# Design review: a minibinder for an actinomycete fibronectin type-III protein

The target was a fibronectin type-III domain-containing protein from Actinomycetes, and the sequence used may cover only one domain. Its site was a surface of strands and adjoining loops, with a short helical stretch.

Target sequence: MSGARRALAAAVLAAAALAGCSSPQPAARSAEPAPSSATGTRLTATLTSPVDATLRWTGTEPGAAGRIVEFATAPEGPYTILEYVPLGRTSYRHPDLMPRTPFYYRVRPYYGPASRPVEVRLPKGDFTAKEQKSDHEWAPPRTLRQTAVRTGSVKDAATASAATPTGLKATVMHANGIRFTWTDHASDEQGYLLEDRPQGGDRFRPVAVLDPDINSFGLITLENEKRATYRVRAFSYGKGSNVVHLKTGSAPER

Starting binder, 63 residues: MIEEVKDYLKKNQSNYLVNEKEFKEFLKKYTKDELEKIKEYLKKQGKDVYKAFRIVKLFLEDM

Modelled complex:
Amino acid sequence: MSGARRALAAAVLAAAALAGCSSPQPAARSAEPAPSSATGTRLTATLTSPVDATLRWTGTEPGAAGRIVEFATAPEGPYTILEYVPLGRTSYRHPDLMPRTPFYYRVRPYYGPASRPVEVRLPKGDFTAKEQKSDHEWAPPRTLRQTAVRTGSVKDAATASAATPTGLKATVMHANGIRFTWTDHASDEQGYLLEDRPQGGDRFRPVAVLDPDINSFGLITLENEKRATYRVRAFSYGKGSNVVHLKTGSAPER
Amino acid sequence: MIEEVKDYLKKNQSNYLVNEKEFKEFLKKYTKDELEKIKEYLKKQGKDVYKAFRIVKLFLEDM
Repeated sequence: MSGARRALAAAVLAAAALAGCSSPQPAARSAEPAPSSATGTRLTATLTSPVDATLRWTGTEPGAAGRIVEFATAPEGPYTILEYVPLGRTSYRHPDLMPRTPFYYRVRPYYGPASRPVEVRLPKGDFTAKEQKSDHEWAPPRTLRQTAVRTGSVKDAATASAATPTGLKATVMHANGIRFTWTDHASDEQGYLLEDRPQGGDRFRPVAVLDPDINSFGLITLENEKRATYRVRAFSYGKGSNVVHLKTGSAPER
Repeated sequence: MIEEVKDYLKKNQSNYLVNEKEFKEFLKKYTKDELEKIKEYLKKQGKDVYKAFRIVKLFLEDM
């Protein structure tokens, strides 16, 4: 039975969807002006067909946990986050675009402390028919009451360690489901990432994006997550790259 | 291609769950370029298909 039988997507998208889902995310709802290129990231973009774009970037972002890729159809936004990518990633394909349309792209780093990691081992096998019929009420992201105060600043290097999420607990809900809870210490985070490192993997990767103040979330796992290590990151965005502009062409002829 | 994926998920997904092994088998008929387009399509469709999106993303990473 595969641990990936049931989708992370149900749980993850529910979390992201409460903030406005596969396209919407907390930071993406905020329009930002086209920034000057003051970061170490330089972005270029080309049309690889009349309606497909490929983005490429270079440069370093010391201390960043990763980058986001964003687009807009006006220079000032609003910008929509396409993906949270690890720092080693240097390209992004944005296919099947609206023809004859201007597109504006930028790439921003994100920063913030991650919790101590926890290892989870799931039962063998796949979800049952009963579990598939379950409403999975444990999966949507929630802000549960907590006694700890949110005084740490992800945006202030002197206090960033105080913003570290603590008390990360993983509870196995079924062969493909994990409930996570943690203590939120951050006052100014722009979101939380749930990150995983499946057994055999060499680095953590984001698997869910959560709104600010969230401290509870359930993940529907994939097969490769039968044994995996998890952490949560309180984060904020840094200064963006140069903004690149391109305009799509005609839809391909048949 | 997108219509085929829509039809597949309409038939085979319930309560956010789709069988990963079976969906990966279905995806084998597409090229890498087509899978990138499917990924972006699913990303835009919201919470109901995020599981399928994540499967396509993993499938692409393993190619």

Every structure and binding outcome described here was computed, and none was measured. Each variant was made from, and compared with, the best design up to that point, called the working design.

## Helix 3 and the target's strands

The short version for D33→S: likely no change in binding. Binder D33, in helix 3, had formed a salt bridge with target R93, whereas serine only grazed that residue and the pose shifted. The bridge seemed dispensable in this setting, and the edit was not kept.

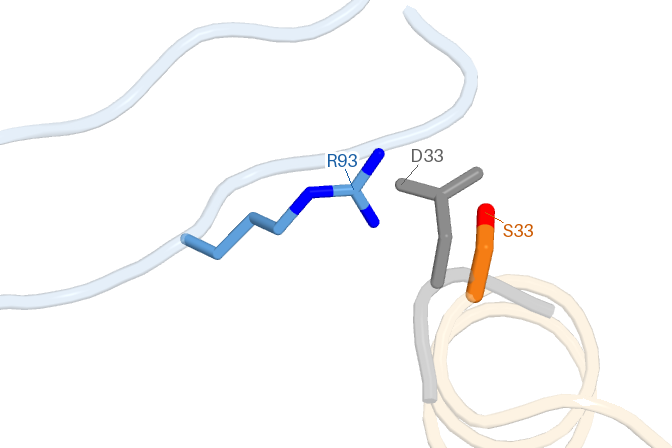
D33→S beside target R93, with the old side chain in gray, the new one in orange and the target's residues in blue. Here and below, any dashes link polar atoms that lie close in one sampled model; the text counts only contacts that most of the models share.

Honestly, the variant pairing K43→F with K51→Y looked like a large improvement in predicted binding. In helix 3, binder K43 had hydrogen-bonded to target Y92 and the L82 backbone, while phenylalanine lay against target I81, L82 and Y84. In helix 4, binder K51 had lacked a steady partner, while tyrosine met target I220 and L222 and hydrogen-bonded to the T221 backbone.

The pose shifted, bringing binder D33, E36 and K37 to target P95. Both rings plausibly covered nonpolar surface better than lysine, though neither was tested alone. Both entered the working design.

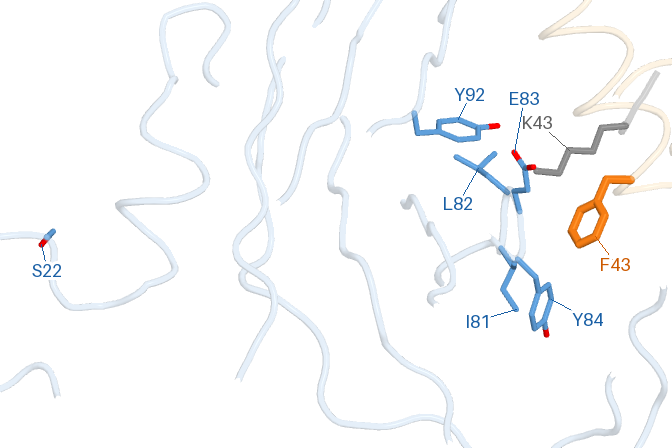
K43→F with target I81, L82, Y84 and Y92.

After F43→M, the binder was predicted to hold the target more loosely than the working design did. Methionine only brushed target I81 and L82 and lost Y84. The patch appeared to prefer a broad, rigid ring to a flexible nonpolar chain, and binder F43 stayed.

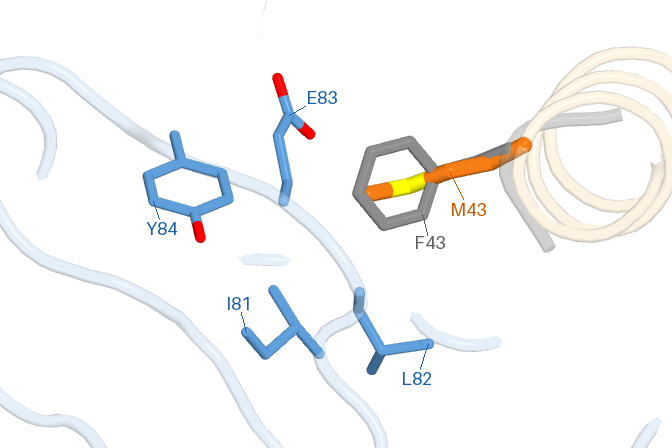
F43→M with target I81, L82, E83 and Y84.

Following E40→M, the target was expected to be bound far less well. Binder E40, in helix 3, had rested against target L82 and hydrogen-bonded to H94. Methionine touched target H94 and P95 without that bond, and in the shifted pose binder Y16 left target H136 and A139. The glutamate may have helped set the position of the helix, and it was retained.

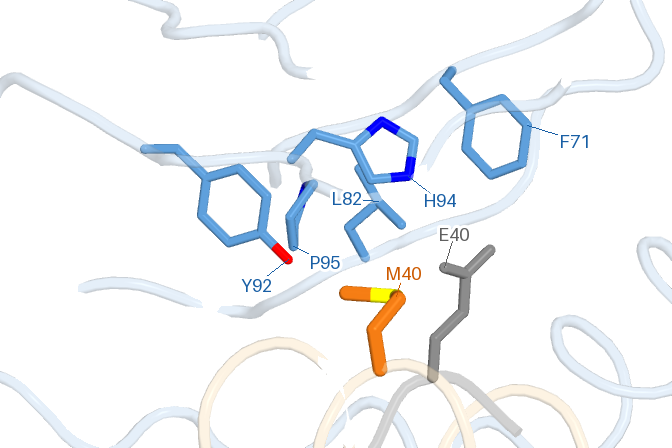
E40→M with target L82, H94 and P95.

Predicted binding after E40→P and L58→R deteriorated sharply. Proline gave up the bond to target H94 and only skimmed Y92, while arginine, in helix 4, made fuller contact with target L222 than leucine had. Proline tends to disrupt helices, and another loss on replacing binder E40 fitted the previous result, but the arginine could have contributed. Neither edit was kept.

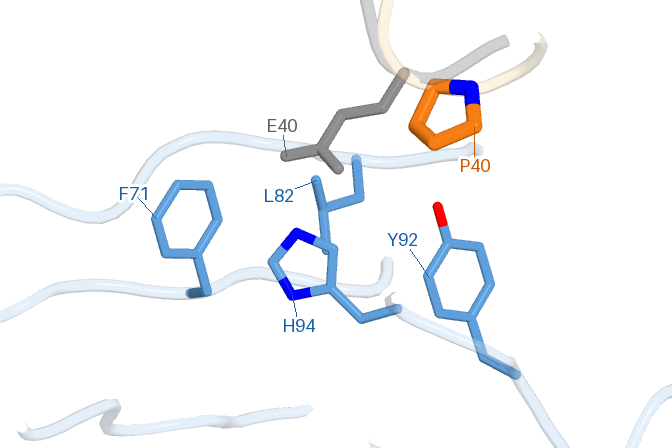
E40→P with target F71, L82, Y92 and H94.

## The first loop, its flanks and helix 3

L17→V with K37→R appeared, in the models, to leave the binder equally potent at binding. In the binder's first loop, valine preserved contact with target F127 and I220 but lost Q132 and H136. In helix 3, arginine hydrogen-bonded to the backbone of target P95 and D96, as lysine had. These conservative edits presumably preserved enough of the original chemistry, and the working design was unchanged.

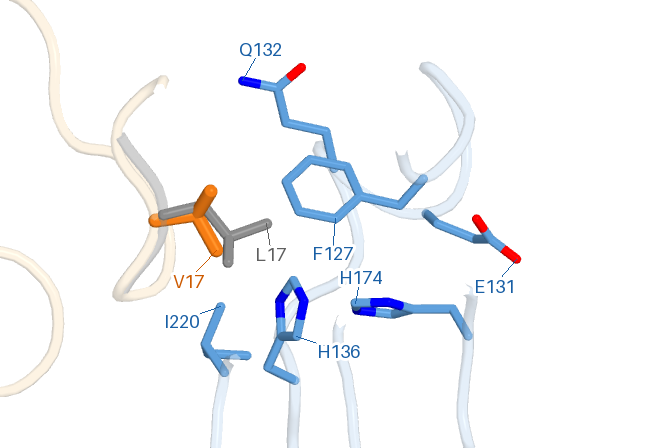
L17→V with target F127, Q132, H136 and I220.

The short version for D33→W: likely far worse binding. Binder D33 had bridged to target R93 and touched P95, despite lying near the like-charged D52. With tryptophan the binder could not be placed reliably, so no new contacts could be read. Since serine had been tolerated in the starting design, excess bulk was a likelier cause than lost charge. The aspartate stayed.

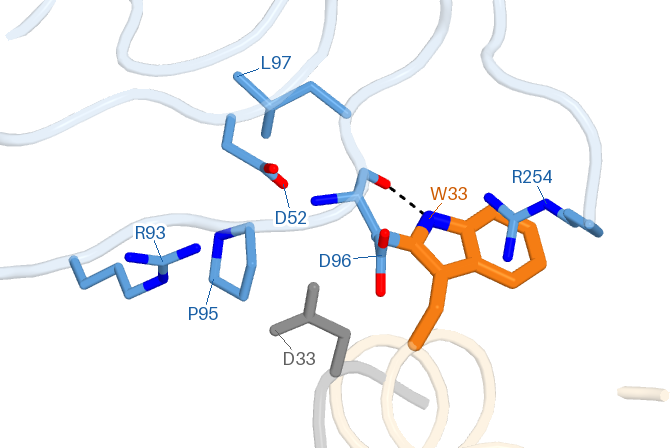
D33→W with target D52, R93, P95 and D96.

The variant combining N15→V and D33→F looked like a long step backward in predicted binding, and it gave no trustworthy pose. Binder N15, in the first loop, had hydrogen-bonded to the backbone of target Q132, K133 and S134, which a valine side chain cannot do. Phenylalanine again put a ring at binder position 33. Either edit could have been responsible, and both were dropped.

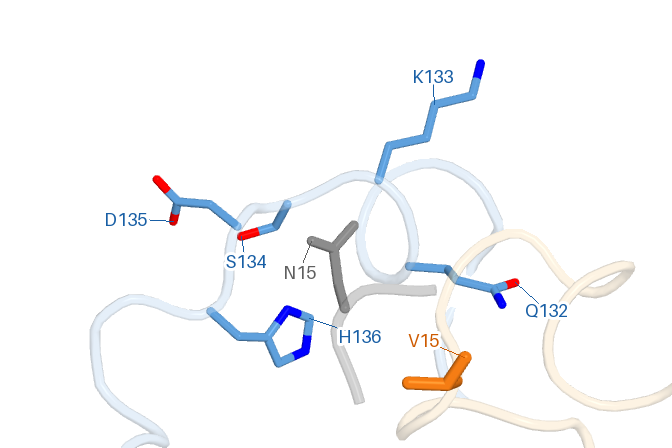
N15→V with target Q132 through H136, the variant laid onto the earlier design's pose.

After N12→D, the modelled binder held on about as tightly as the working design. Binder N12, in helix 1, had only grazed target Q132, and aspartate found no lasting partner. Nearby, binder S14 gained contact with target K133, while binder N15 lost its bonds to the target Q132 and K133 backbone. The loop seemed to tolerate some rearrangement, and the edit was not adopted.

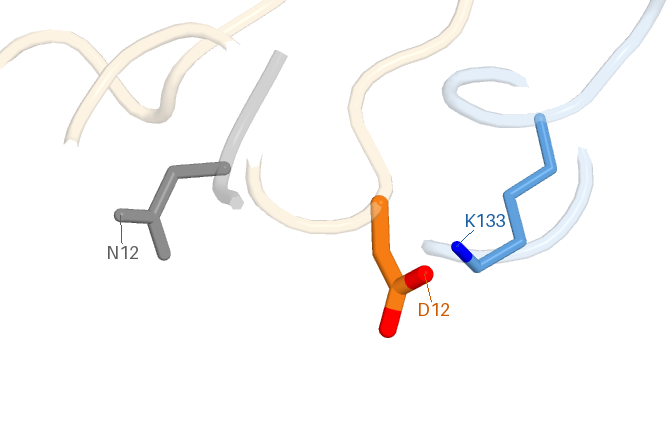
N12→D with target K133, the old binder laid onto the new pose.

## Helix 4 and the first loop

Following Y50→A, the target was predicted to be bound far more weakly. Binder Y50, in helix 4, had lain against target V207 and A208 and hydrogen-bonded to the V207 backbone. Alanine left the binder's placement uncertain. The tyrosine probably served as an anchor, although this edit could not separate the role of its ring from that of its hydroxyl. It was retained.

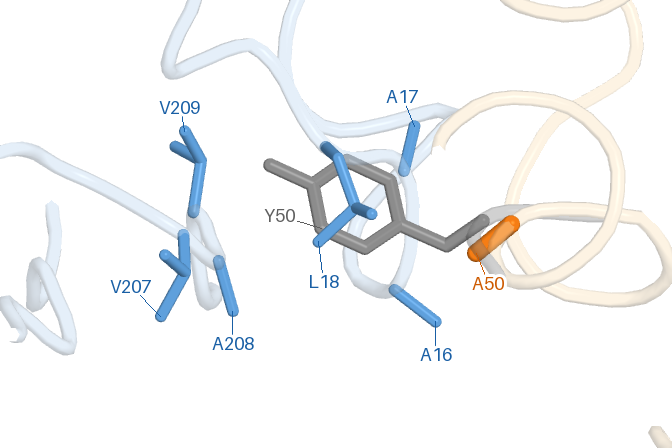
Y50→A with target V207, A208 and V209.

Computed binding after N15→R deteriorated. Arginine reached target K133 and D135, but of the asparagine's bonds to the target backbone it kept only the one to S134. Binder Y50 also moved from target V207 and A208 to the backbone of G218 and I220. Because the N12→D variant had lost the same loop bonds without penalty, the longer side chain or the wider rearrangement may have mattered more. Binder N15 stayed.

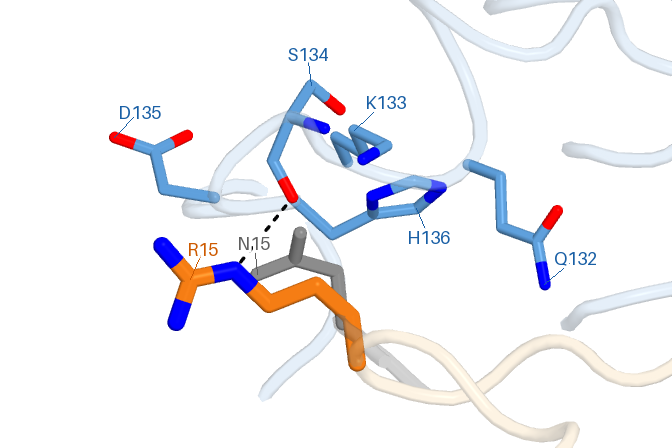
N15→R with target Q132, K133, S134 and D135.

L58→S appeared, in the predictions, to make the binder more potent at binding. Leucine at this helix 4 position had only brushed target L222 and N224, and serine just grazed L222. Elsewhere, binder L17 gained target H174, binder Y50 moved its backbone partner from target V207 to V209, and binder K47 lost target P141. These contacts did not clearly explain the gain. S58 joined the working design.

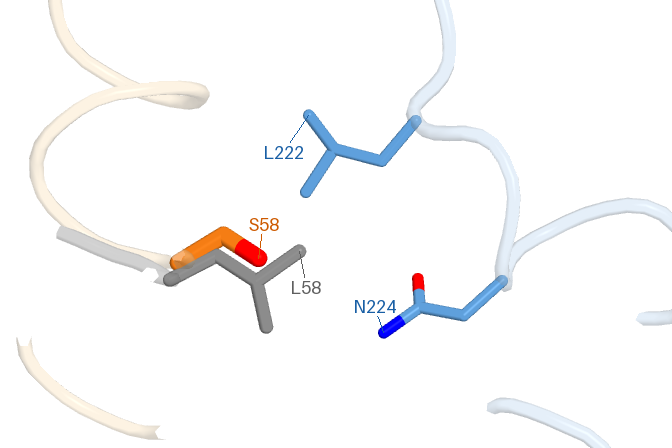
L58→S with target L222 and N224.

## The binder's loops and adjoining helices

The short version for N19→K with K37→W: likely worse binding. Binder N19, in the first loop, had made only glancing contact with target D126 and F127, while lysine leaned on F127 and hydrogen-bonded to its backbone. In helix 3, tryptophan still touched target D96 but lost the bonds to the P95 and D96 backbone. Lysine and arginine had both supplied those bonds, so their loss was a plausible but unisolated cause. Neither edit was kept.

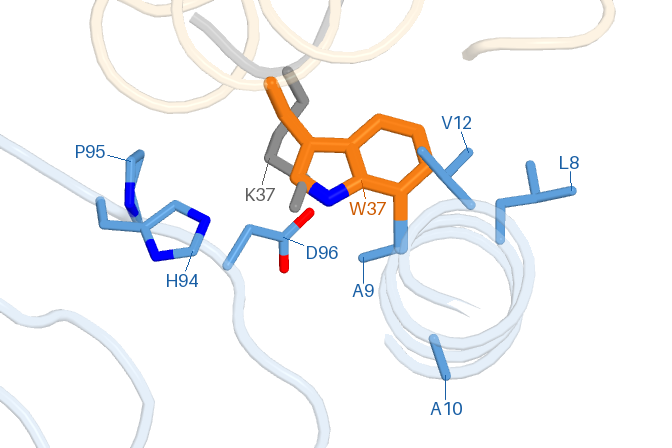
K37→W with target H94, P95 and D96.

Honestly, S14→Q with V49→I looked like a wash in predicted binding. In the first loop, glutamine settled against target Q132 and K133, where serine had hardly reached Q132. In the loop before helix 4, isoleucine lost the valine's contacts with target A139 and I220. The effects may have cancelled or both been small, and the working design stood.

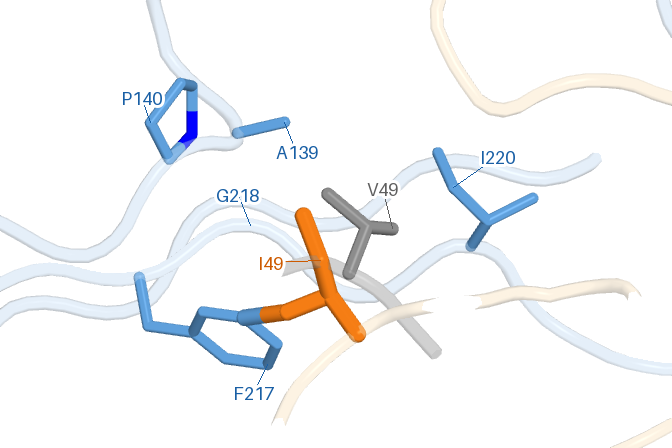
V49→I with target A139, P140, F217 and I220.

After N19→H, the binder was expected to hold the target about as tightly as before. Histidine rested on target F127, which asparagine had only skimmed, and binder S14 gained contact with target Q132. Extra contact here seemed to add little, and the edit was not carried forward.

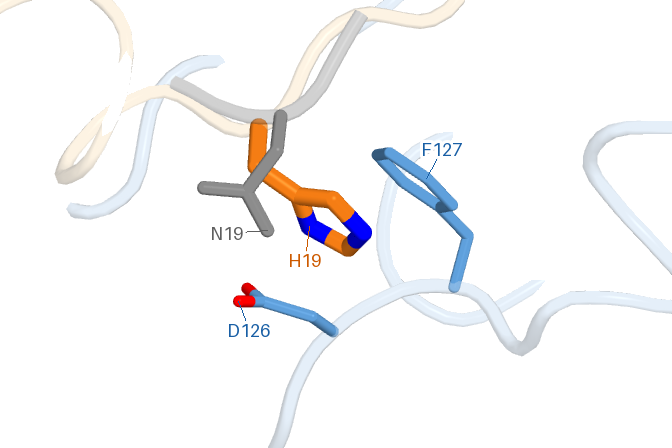
N19→H with target D126 and F127.

Following K47→F, the target was predicted to be bound better than by the working design. Binder K47, in the loop between helices 3 and 4, had no consistent partner at this stage. Phenylalanine nestled against target A139, P140, P141 and F217, and these largely ring-shaped, nonpolar side chains probably suited it better than a charged lysine. Binder Y50 also returned to target V207, and binder E36 reached target R93. F47 joined the working design.

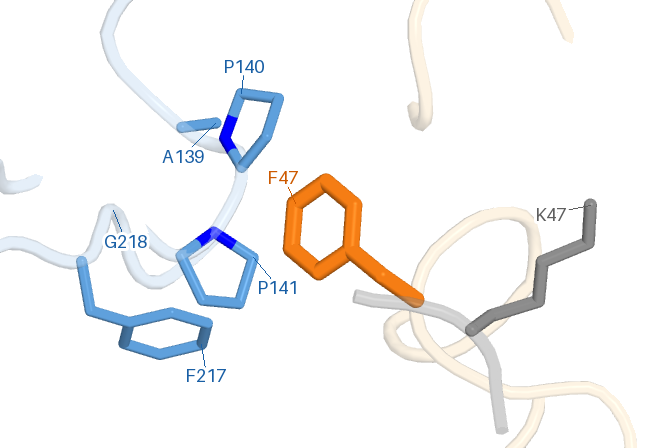
K47→F with target A139, P140, P141 and F217.

Modelled binding after R54→K deteriorated. Binder R54, in helix 4, had stretched across target V207, L219 and L222, hydrogen-bonded to the I220 backbone and formed a salt bridge with E225. In a shifted pose, lysine kept the bridge and touched target T221 and L222, but lost V207, L219 and the backbone bond. Charge alone apparently could not replace arginine's broad, hydrogen-bonding head, so R54 stayed.

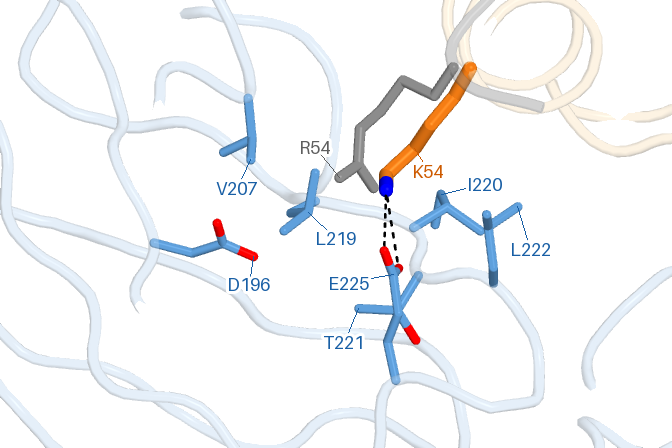
R54→K with target V207, L219, I220, L222 and E225.

## The whole interface

The best design overall was the K47→F variant, which also carried K43→F, K51→Y and L58→S. It was predicted to bind far better than the starting design, with a confidently modelled interface.

Final binder: MIEEVKDYLKKNQSNYLVNEKEFKEFLKKYTKDELEKIKEYLFKQGFDVYYAFRIVKSFLEDM

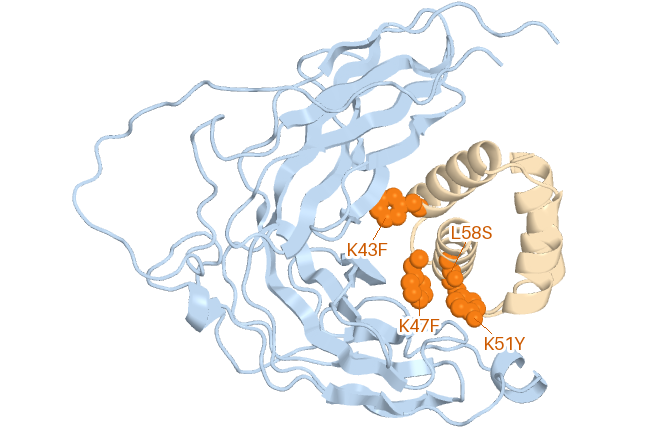
The final complex, with the target in pale blue, the binder in pale orange and side chains that differ from the start as orange spheres.

The predictions favored aromatic side chains on the target's nonpolar patches: binder F43 on target I81, L82 and Y84, binder F47 on target A139 through P141 and F217, and binder Y50 on target V207 and A208. Binder Y51, at target I220 and T221, fitted that pattern but was never isolated.

Among polar contacts, they favored glutamate at binder position 40 for target H94, arginine at binder 54 for target I220 and E225, and asparagine at binder 15 for the target backbone around S134. Lysine or arginine appeared to suit binder 37, and serine was preferred at binder 58 for reasons that remained unclear.

The predictions argued against bulky rings at binder 33 and, less certainly, 37, and against methionine at binder 40 or 43. Proline at binder 40, alanine at 50, lysine at 54 and arginine at 15 also belonged to poorer variants. Added contact at binder 14 or 19 came with no predicted gain.